Side-chain recognition between a nanobody and XerC

The target is the tyrosine recombinase XerC from Weissella.

Target sequence: MFDYIERFLDYLKVERQYSDDTQRAYKSDIYEFVQFLGETNDQDETVDLTAVTALDVRVFLSHLYERGDSTRTIARKVSSLRSFYEFLERNDAIDHNPFEGVQLKKRGNICHAIL

Starting nanobody, numbered sequentially rather than by an antibody scheme: QVQLVESGGGLVQPGGSLRLSCAASGFTFEFSVEGWFRQDPGKEREFVAALVVDARLTAYADSVKGRFTISRDNAKNTLYLQMNNPKPEDTAVYYCARGEEPSHVKRASEYEYWGQGTQVTVSS

Here is the predicted structure of the unmutated complex.
């Protein structure tokens, strides 16, 4: 599982030549998602990043919303994770990006995940 | 500050088993990876295994896959390495380590905190 994270981070560094700060932001967002998936696993199952479902994504976004993250912060994290899953899809690790088509609409001060 | 203390090293016969422990104290708020490295005198530290804290995402060196198991007891803040079927080439000083969101979990330079080490000797 670390292989996909490392390959993506190497891609950002080598191919995209992103700044260290940008790489750190992507890395932090991925680690947060991984730890969230691990913490919500009641059966002590190993996290499999290639088996993430649309439900997993909705639960994660609801968690960020309930924690009080701003709409801007949630949108940035969704963008980071969508880019990671696009990389996995391009490399044939998954068939469908579970973050593709996620749209965030602000209703009052609360972010609502759709799709 | 994070402090790491290894224990459980010693002499083991080939085909036996040994369990190493690493008691951690200090912060647990960061996205952390805990790992085991080993070192022969005069050589660089070699990666053995790593685990994302609270996520059970693991990595192993090819040389130990299927024989060693990394695990964690979160209530005790303790990392373990179960060493089954050890070989003479597994003889080394074993270190536990903790890193903040390493980009490459197999690289020792990505880990900020280290224990003092515990000797494992696999007799022939």
């Amino acid at each position: 599982m670390f292989d996909y994270i490392e390959r993506f981070l190497d891609y950002l560094k080598v191919e995209r030549q992103y700044s260290d700060d940008t790489q750190r932001a992507y890395k932090s967002d991925i680690y947060e998602f991984v730890q969230f998936l691990g913490e919500t696993n009641d059966q002590d199952e190993t996290v499999d990043l290639t088996a993430v479902t649309a439900l997993d994504v909705r639960v994660f976004l609801s968690h960020l919303y309930e924690r009080g993250d701003s709409t801007r912060t949630i949108a940035r994290k969704v963008s980071s994770l969508r880019s990671f899953y696009e990389f996995l899809e391009r490399n044939d690790a998954i068939d469908h990006n579970p973050f593709e088509g996620v749209q965030l609409k602000k209703r009052g001060n609360i972010c609502h995940a759709i799709l | 500050q994070v402090q790491l203390v290894e224990s459980g090293g010693g002499l083991v016969q080939p085909g036996g088993s040994l369990r190493l422990s690493c008691a951690a104290s200090g912060f647990t708020f960061e996205f952390s990876v805990e790992g085991w490295f080993r070192q022969d005198p005069g050589k660089e530290r070699e990666f053995v295994a790593a685990l994302v804290v609270d996520a059970r995402l693991t990595a192993y060196a090819d040389s130990v896959k299927g024989r060693f198991t990394i695990s964690r007891d979160n209530a005790k803040n303790t990392l373990y390495l179960q060493m089954n079927n050890p070989k003479p080439e597994d003889t080394a000083v074993y270190y536990c380590a903790r890193g903040e969101e390493p980009s490459h979990v197999k690289r020792a330079s990505e880990y900020e905190y280290w224990g003092q080490g515990t000797q494992v000797t696999v007799s022939s």

All structures and effects are computed rather than measured, with each effect drawn from a comparison of predicted interfaces.

Trial 1 makes P102W in the binder's CDR3, and the predicted effect is negative. In the parent, the best design so far, the backbone of P102 hydrogen-bonds to target Y31. The mutant cannot be placed reliably on the target. Proline may hold the loop in shape for that bond, or tryptophan may be too large.

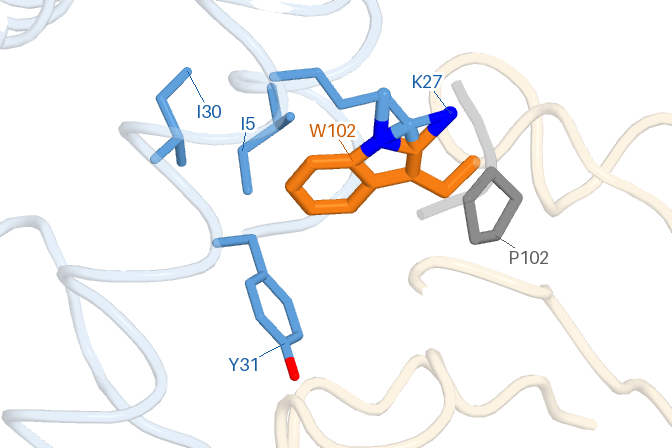
P102W near target I5, K27, I30 and Y31, with the old side chain gray, the new one orange and target residues blue. The close-ups each come from a single predicted structure, whose polar contacts are dashed; the text follows the consensus of the predictions, so the two can differ.

In trial 2, V105Y in CDR3 brings a large predicted loss. Valine lies against target F2 while its backbone hydrogen-bonds to target E6. No dependable binding mode emerges with tyrosine, so it is only an inference that the larger ring disturbs this arrangement.

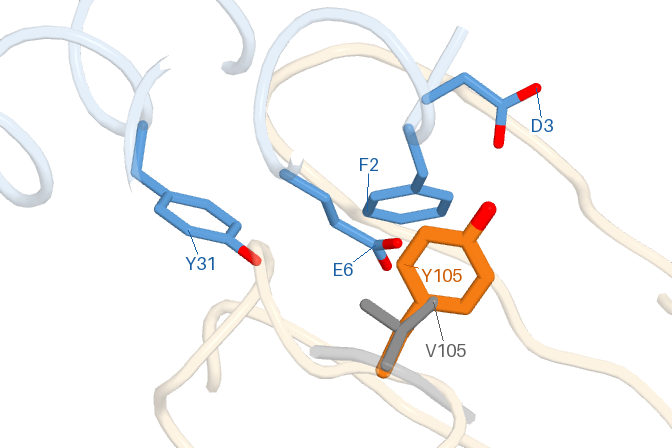
V105Y laid onto the parent's pose, with target F2, D3, E6 and Y31.

Trial 3 introduces V33F in CDR1, and predicted affinity decreases. Valine meets the aromatic rings of target F2 and Y31. Phenylalanine is also hydrophobic, but leaves the binder's position uncertain, perhaps because there is no room for another ring.

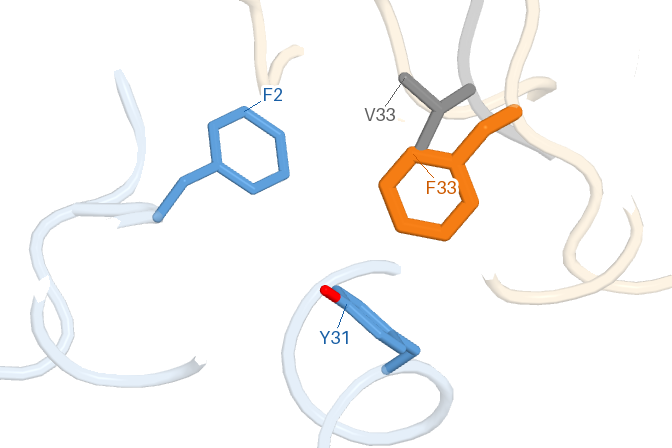
V33F beside target F2 and Y31.

Trial 4 combines F31Y/V53I/D54E, for a predicted loss. In the parent, CDR1 residue F31 rests against target Y31 and Q35. In CDR2, the V53 backbone hydrogen-bonds to target Q35, and D54 lies near the likewise negative target E39. Each mutation is conservative, yet the resulting complex is unreliable, and none can be blamed alone.

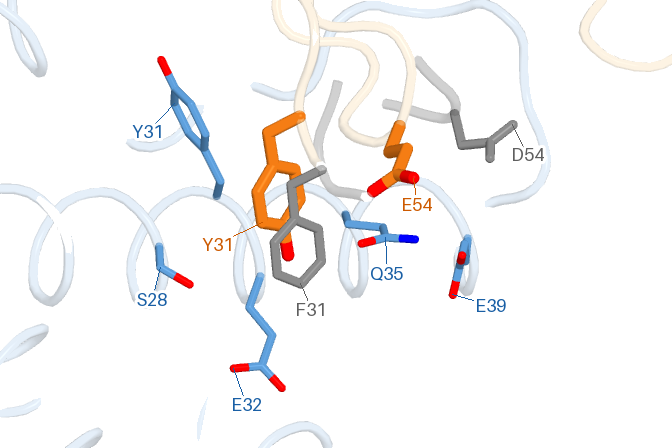
Binder mutations F31Y and D54E with target S28, Y31, E32, Q35 and E39.

With F31Y/S103W in trial 5, the predicted effect is negative. The pair adds a hydroxyl to the binder's F31 ring and removes the one on CDR3 residue S103, which hydrogen-bonds to target K27. Either could be costly, and the modelled pose is too doubtful to distinguish them.

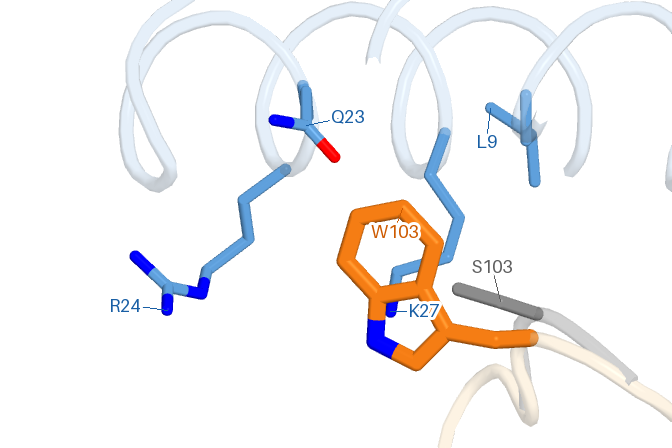
S103W among target L9, Q23, R24 and K27.

Trial 6 makes R56A in CDR2, and predicted affinity decreases. Arginine reaches toward a target loop, lying against D44 and hydrogen-bonding to the backbone of G38, D44 and E45. Alanine has neither the reach nor the side-chain donors, and the mutant finds no convincing placement. This suggests that arginine is an anchor.

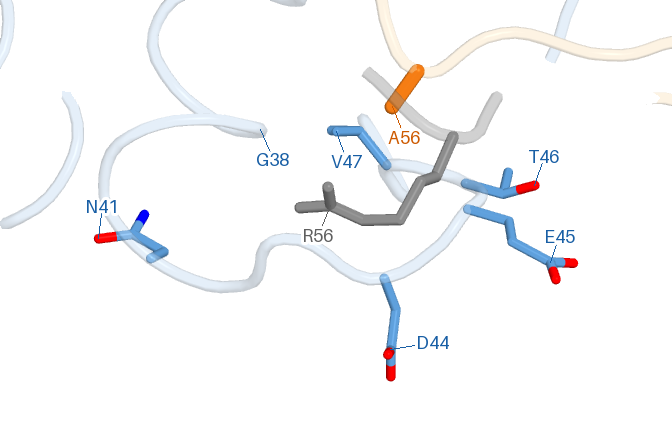
R56A with target G38, N41, D44, E45, T46 and V47.

R56Y/P102M, in trial 7, gives a predicted loss. Tyrosine cannot reproduce arginine's spread of hydrogen bonds to the target backbone, and methionine lacks proline's rigidity beside target Y31. Both explanations are plausible, but the complex is too uncertain to confirm either.

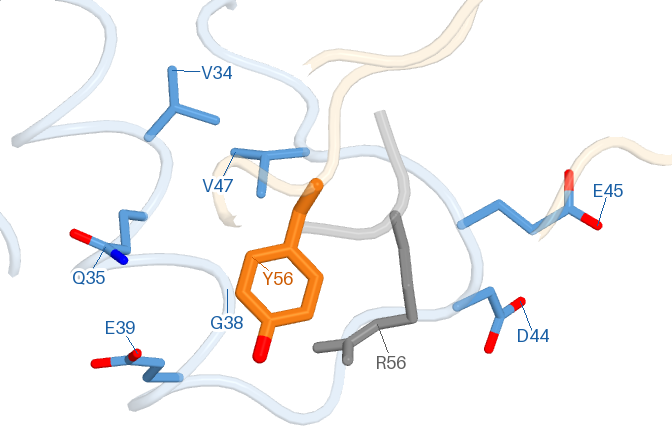
R56Y with target V34, Q35, G38, E39, D44, E45 and V47.

Trial 8 introduces S32F/E101M/K106R, and predicted affinity increases. In CDR3, M101 keeps glutamate's backbone hydrogen bond to target K27 and its contacts with target K27, S28 and Y31, so these evidently need no charge. R106 grazes target D3 and E6, where lysine grazed only E6. In CDR1, S32 brushed target Q35, whereas F32 has no consistent partner. Binder R56 and A59 also lose their packing against target D44 and F2, respectively. The contacts do not explain the gain, but all three mutations pass into the new parent.

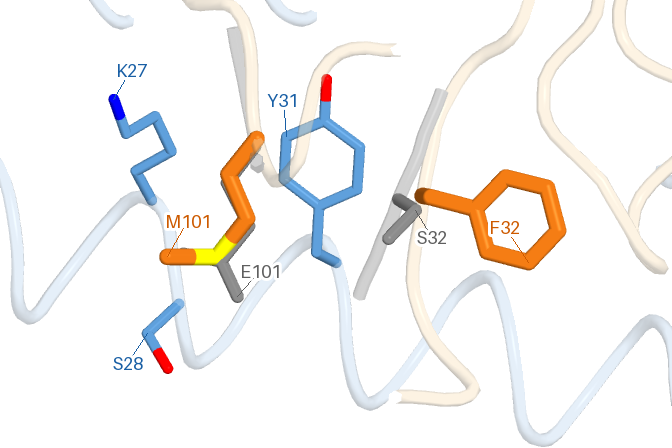
E101M and S32F with target K27, S28 and Y31.

In trial 9, E30N in CDR1 yields a predicted gain. Glutamate only skims target Q35, whereas N30 hydrogen-bonds to it through the binder's backbone. The shorter, neutral side chain may help indirectly, by letting the loop settle against the target helix. N30 is carried forward.

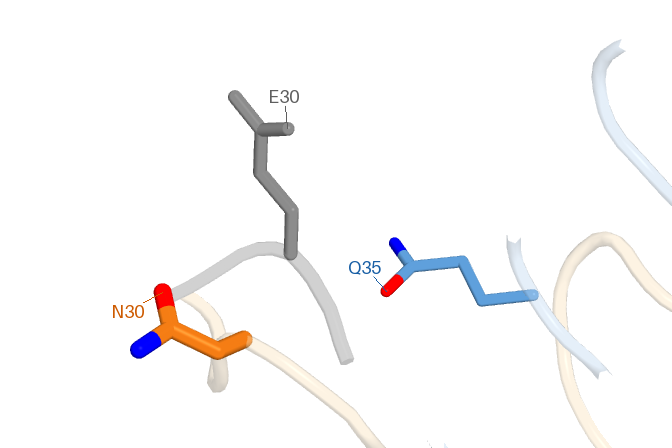
E30N beside target Q35.

Trial 10 pairs A55Y/V105Y, and the predicted effect is strongly negative. In CDR2, Y55 still touches target V34 but loses alanine's backbone-to-backbone hydrogen bond with target V47. Y105 stays against target F2, trading the backbone bond to target E6 for a hydrogen bond to target D3. Binder R56 also loses its bond to target E45. These lost backbone interactions appear to outweigh both a contact gained between binder V33 and target F2 and the separation of binder D54 from target E39.

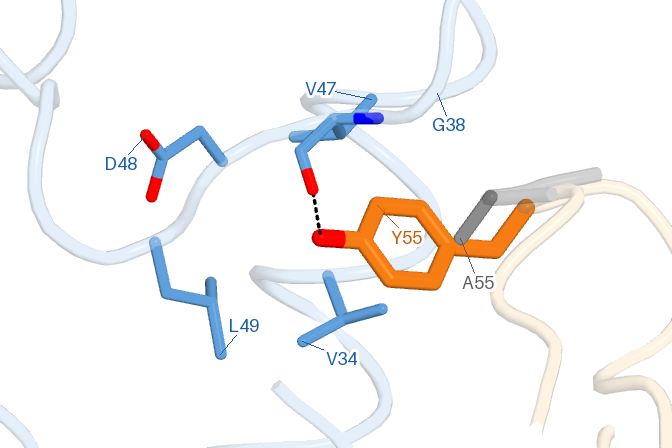
A55Y with target V34, G38, V47, D48 and L49.

For V52L/D54N in CDR2, trial 11, the predicted effect is positive. Valine touches only target F2, while the longer leucine also reaches target Y31 and V34. Binder V33 and A59 both regain contact with F2. The neutral N54 removes the like-charge pairing with target E39 and makes only glancing contacts. Fuller hydrophobic packing is a plausible cause, although the mutations are not tested separately. Both are kept.

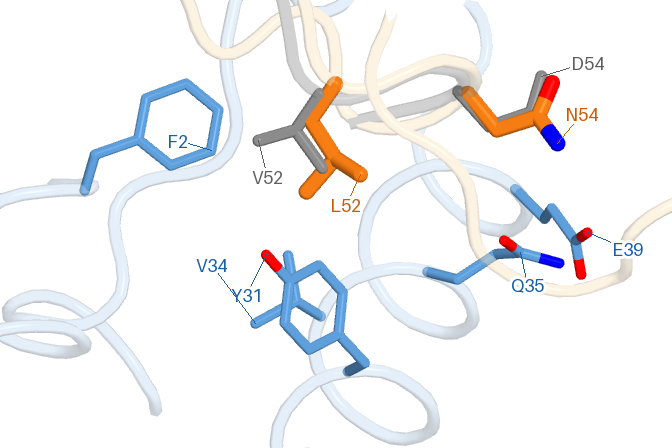
V52L and D54N with target F2, Y31, V34, Q35 and E39.

Trial 12 makes L52I/L57F/P102A, and predicted affinity decreases sharply. In the parent, L52 covers target F2, Y31 and V34, L57 meets target M1, F2 and V47, and the P102 backbone bonds to target Y31. The mutant has no trustworthy pose. Altered branching, added bulk or a looser CDR3 could each be responsible, even though every replacement is nonpolar.

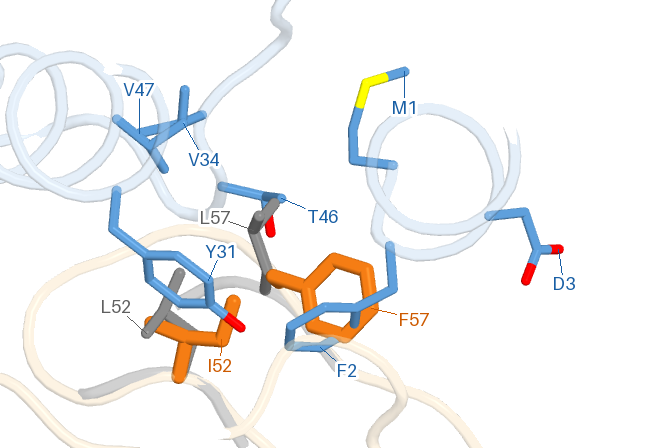
L57F and L52I laid onto the parent's pose, with target M1, F2, Y31, V34 and V47 among the residues drawn.

T58A in CDR2, trial 13, leaves predicted affinity essentially unchanged. Threonine and alanine alike make only marginal contact with target F2, so the hydroxyl seems to contribute little. The parent retains T58.

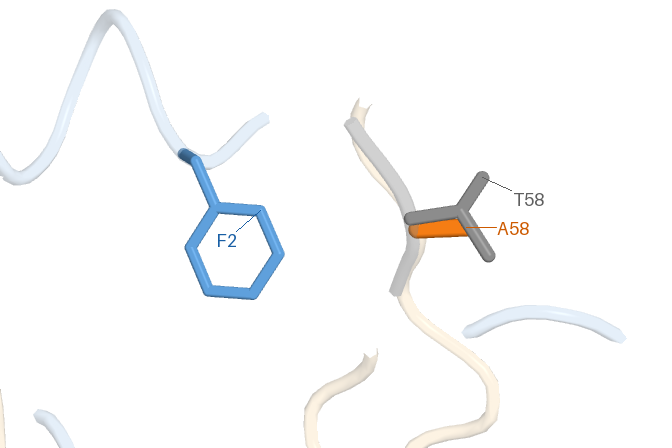
T58A near target F2.

Trial 14 makes N54E, for a predicted gain. Asparagine only brushes target Q35, G38 and E39, whereas glutamate lies against Q35. Because the negative charge returns, neutrality cannot be a requirement here, and the longer side chain's reach may matter more. E54 joins the parent, although it was part of a losing combination, on a different background, in trial 4.

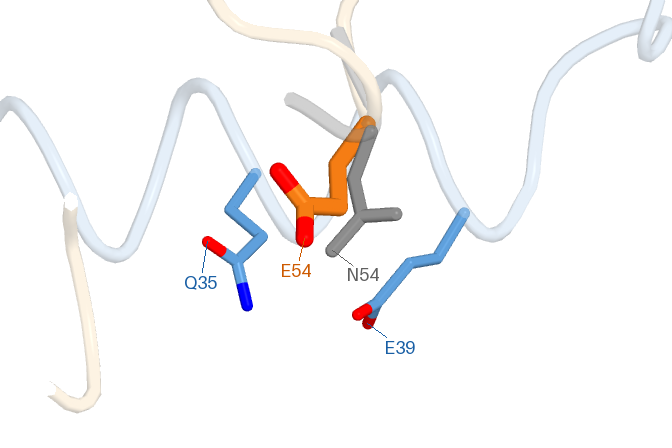
N54E with target Q35 and E39.

In trial 15, A50I/S103Q produces a predicted loss. In CDR2, I50 presses against target F2, which alanine hardly reached, but binder V33 loses its contact with that ring. Q103 gives up serine's hydrogen bond to target K27, instead touching target L9 and bonding to target D10. Binder L57 gains contact with target T46. The new interactions apparently fail to repay those displaced.

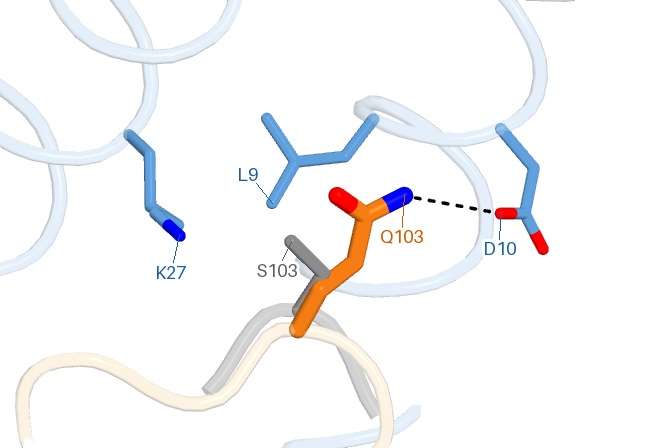
S103Q with target L9, D10 and K27.

Trial 16 introduces V33I/V105P, and the predicted loss is large. Both new residues still touch target F2, but I33 loses target Y31, and P105 loses the backbone hydrogen bond to target E6. Proline has no amide hydrogen to donate, which probably explains the missing bond, though its share of the loss is not isolated.

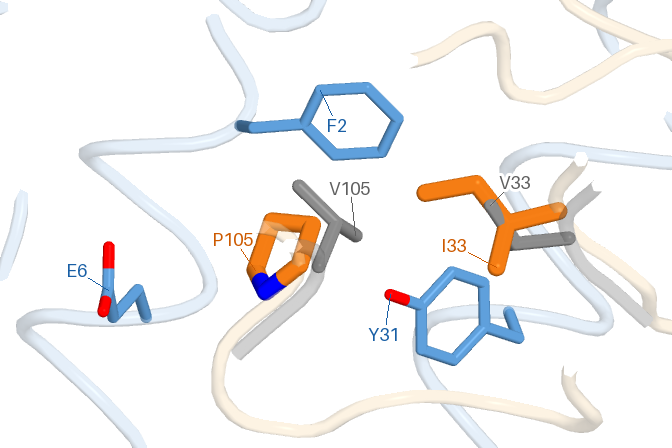
V105P and V33I with target F2, E6 and Y31.

The best design overall comes from trial 14 and carries E30N/S32F/V52L/D54E/E101M/K106R. It has a confidently modelled interface and a large predicted gain over the start.

Final sequence: QVQLVESGGGLVQPGGSLRLSCAASGFTFNFFVEGWFRQDPGKEREFVAALLVEARLTAYADSVKGRFTISRDNAKNTLYLQMNNPKPEDTAVYYCARGEMPSHVRRASEYEYWGQGTQVTVSS

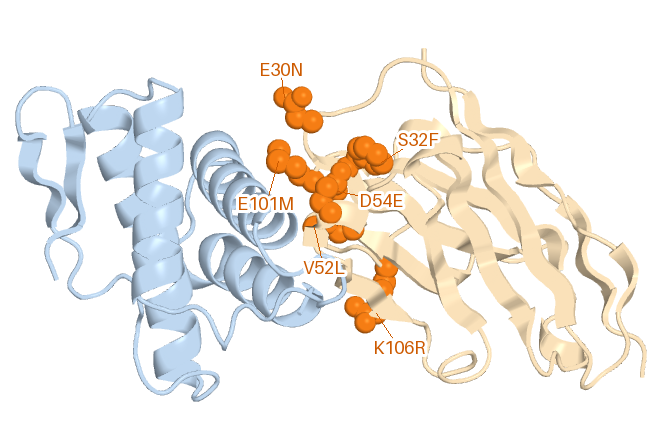
The final complex, with the target pale blue, the binder pale orange and side chains that differ from the start as orange spheres.

Against this target, the predictions favor modest aliphatic side chains around the hydrophobic surface formed by its F2, Y31, V34 and V47. Binder V33, L52, A55, L57, A59 and V105 supply them, while binder F31 and M101 also contact target Y31. Polar interactions border this surface. The predictions favor arginine at binder position 56, bonding to the backbone of target G38 and the following loop, and glutamate at 54 and asparagine at 30, both near target Q35. In CDR3, the favored design keeps hydrogen bonds from M101 and S103 to target K27, P102 to target Y31, H104 to target D10 and V105 to target E6. Its R106 forms salt bridges with target D3 and E6.

The predictions disfavor the aromatic replacements tried alone at binder positions 33, 102 and 105, as well as truncation of R56. Combinations that sacrifice the backbone hydrogen bonds of binder A55 or V105 fare especially poorly. They favor added reach where the existing packing and backbone hydrogen bonds can largely stay in place.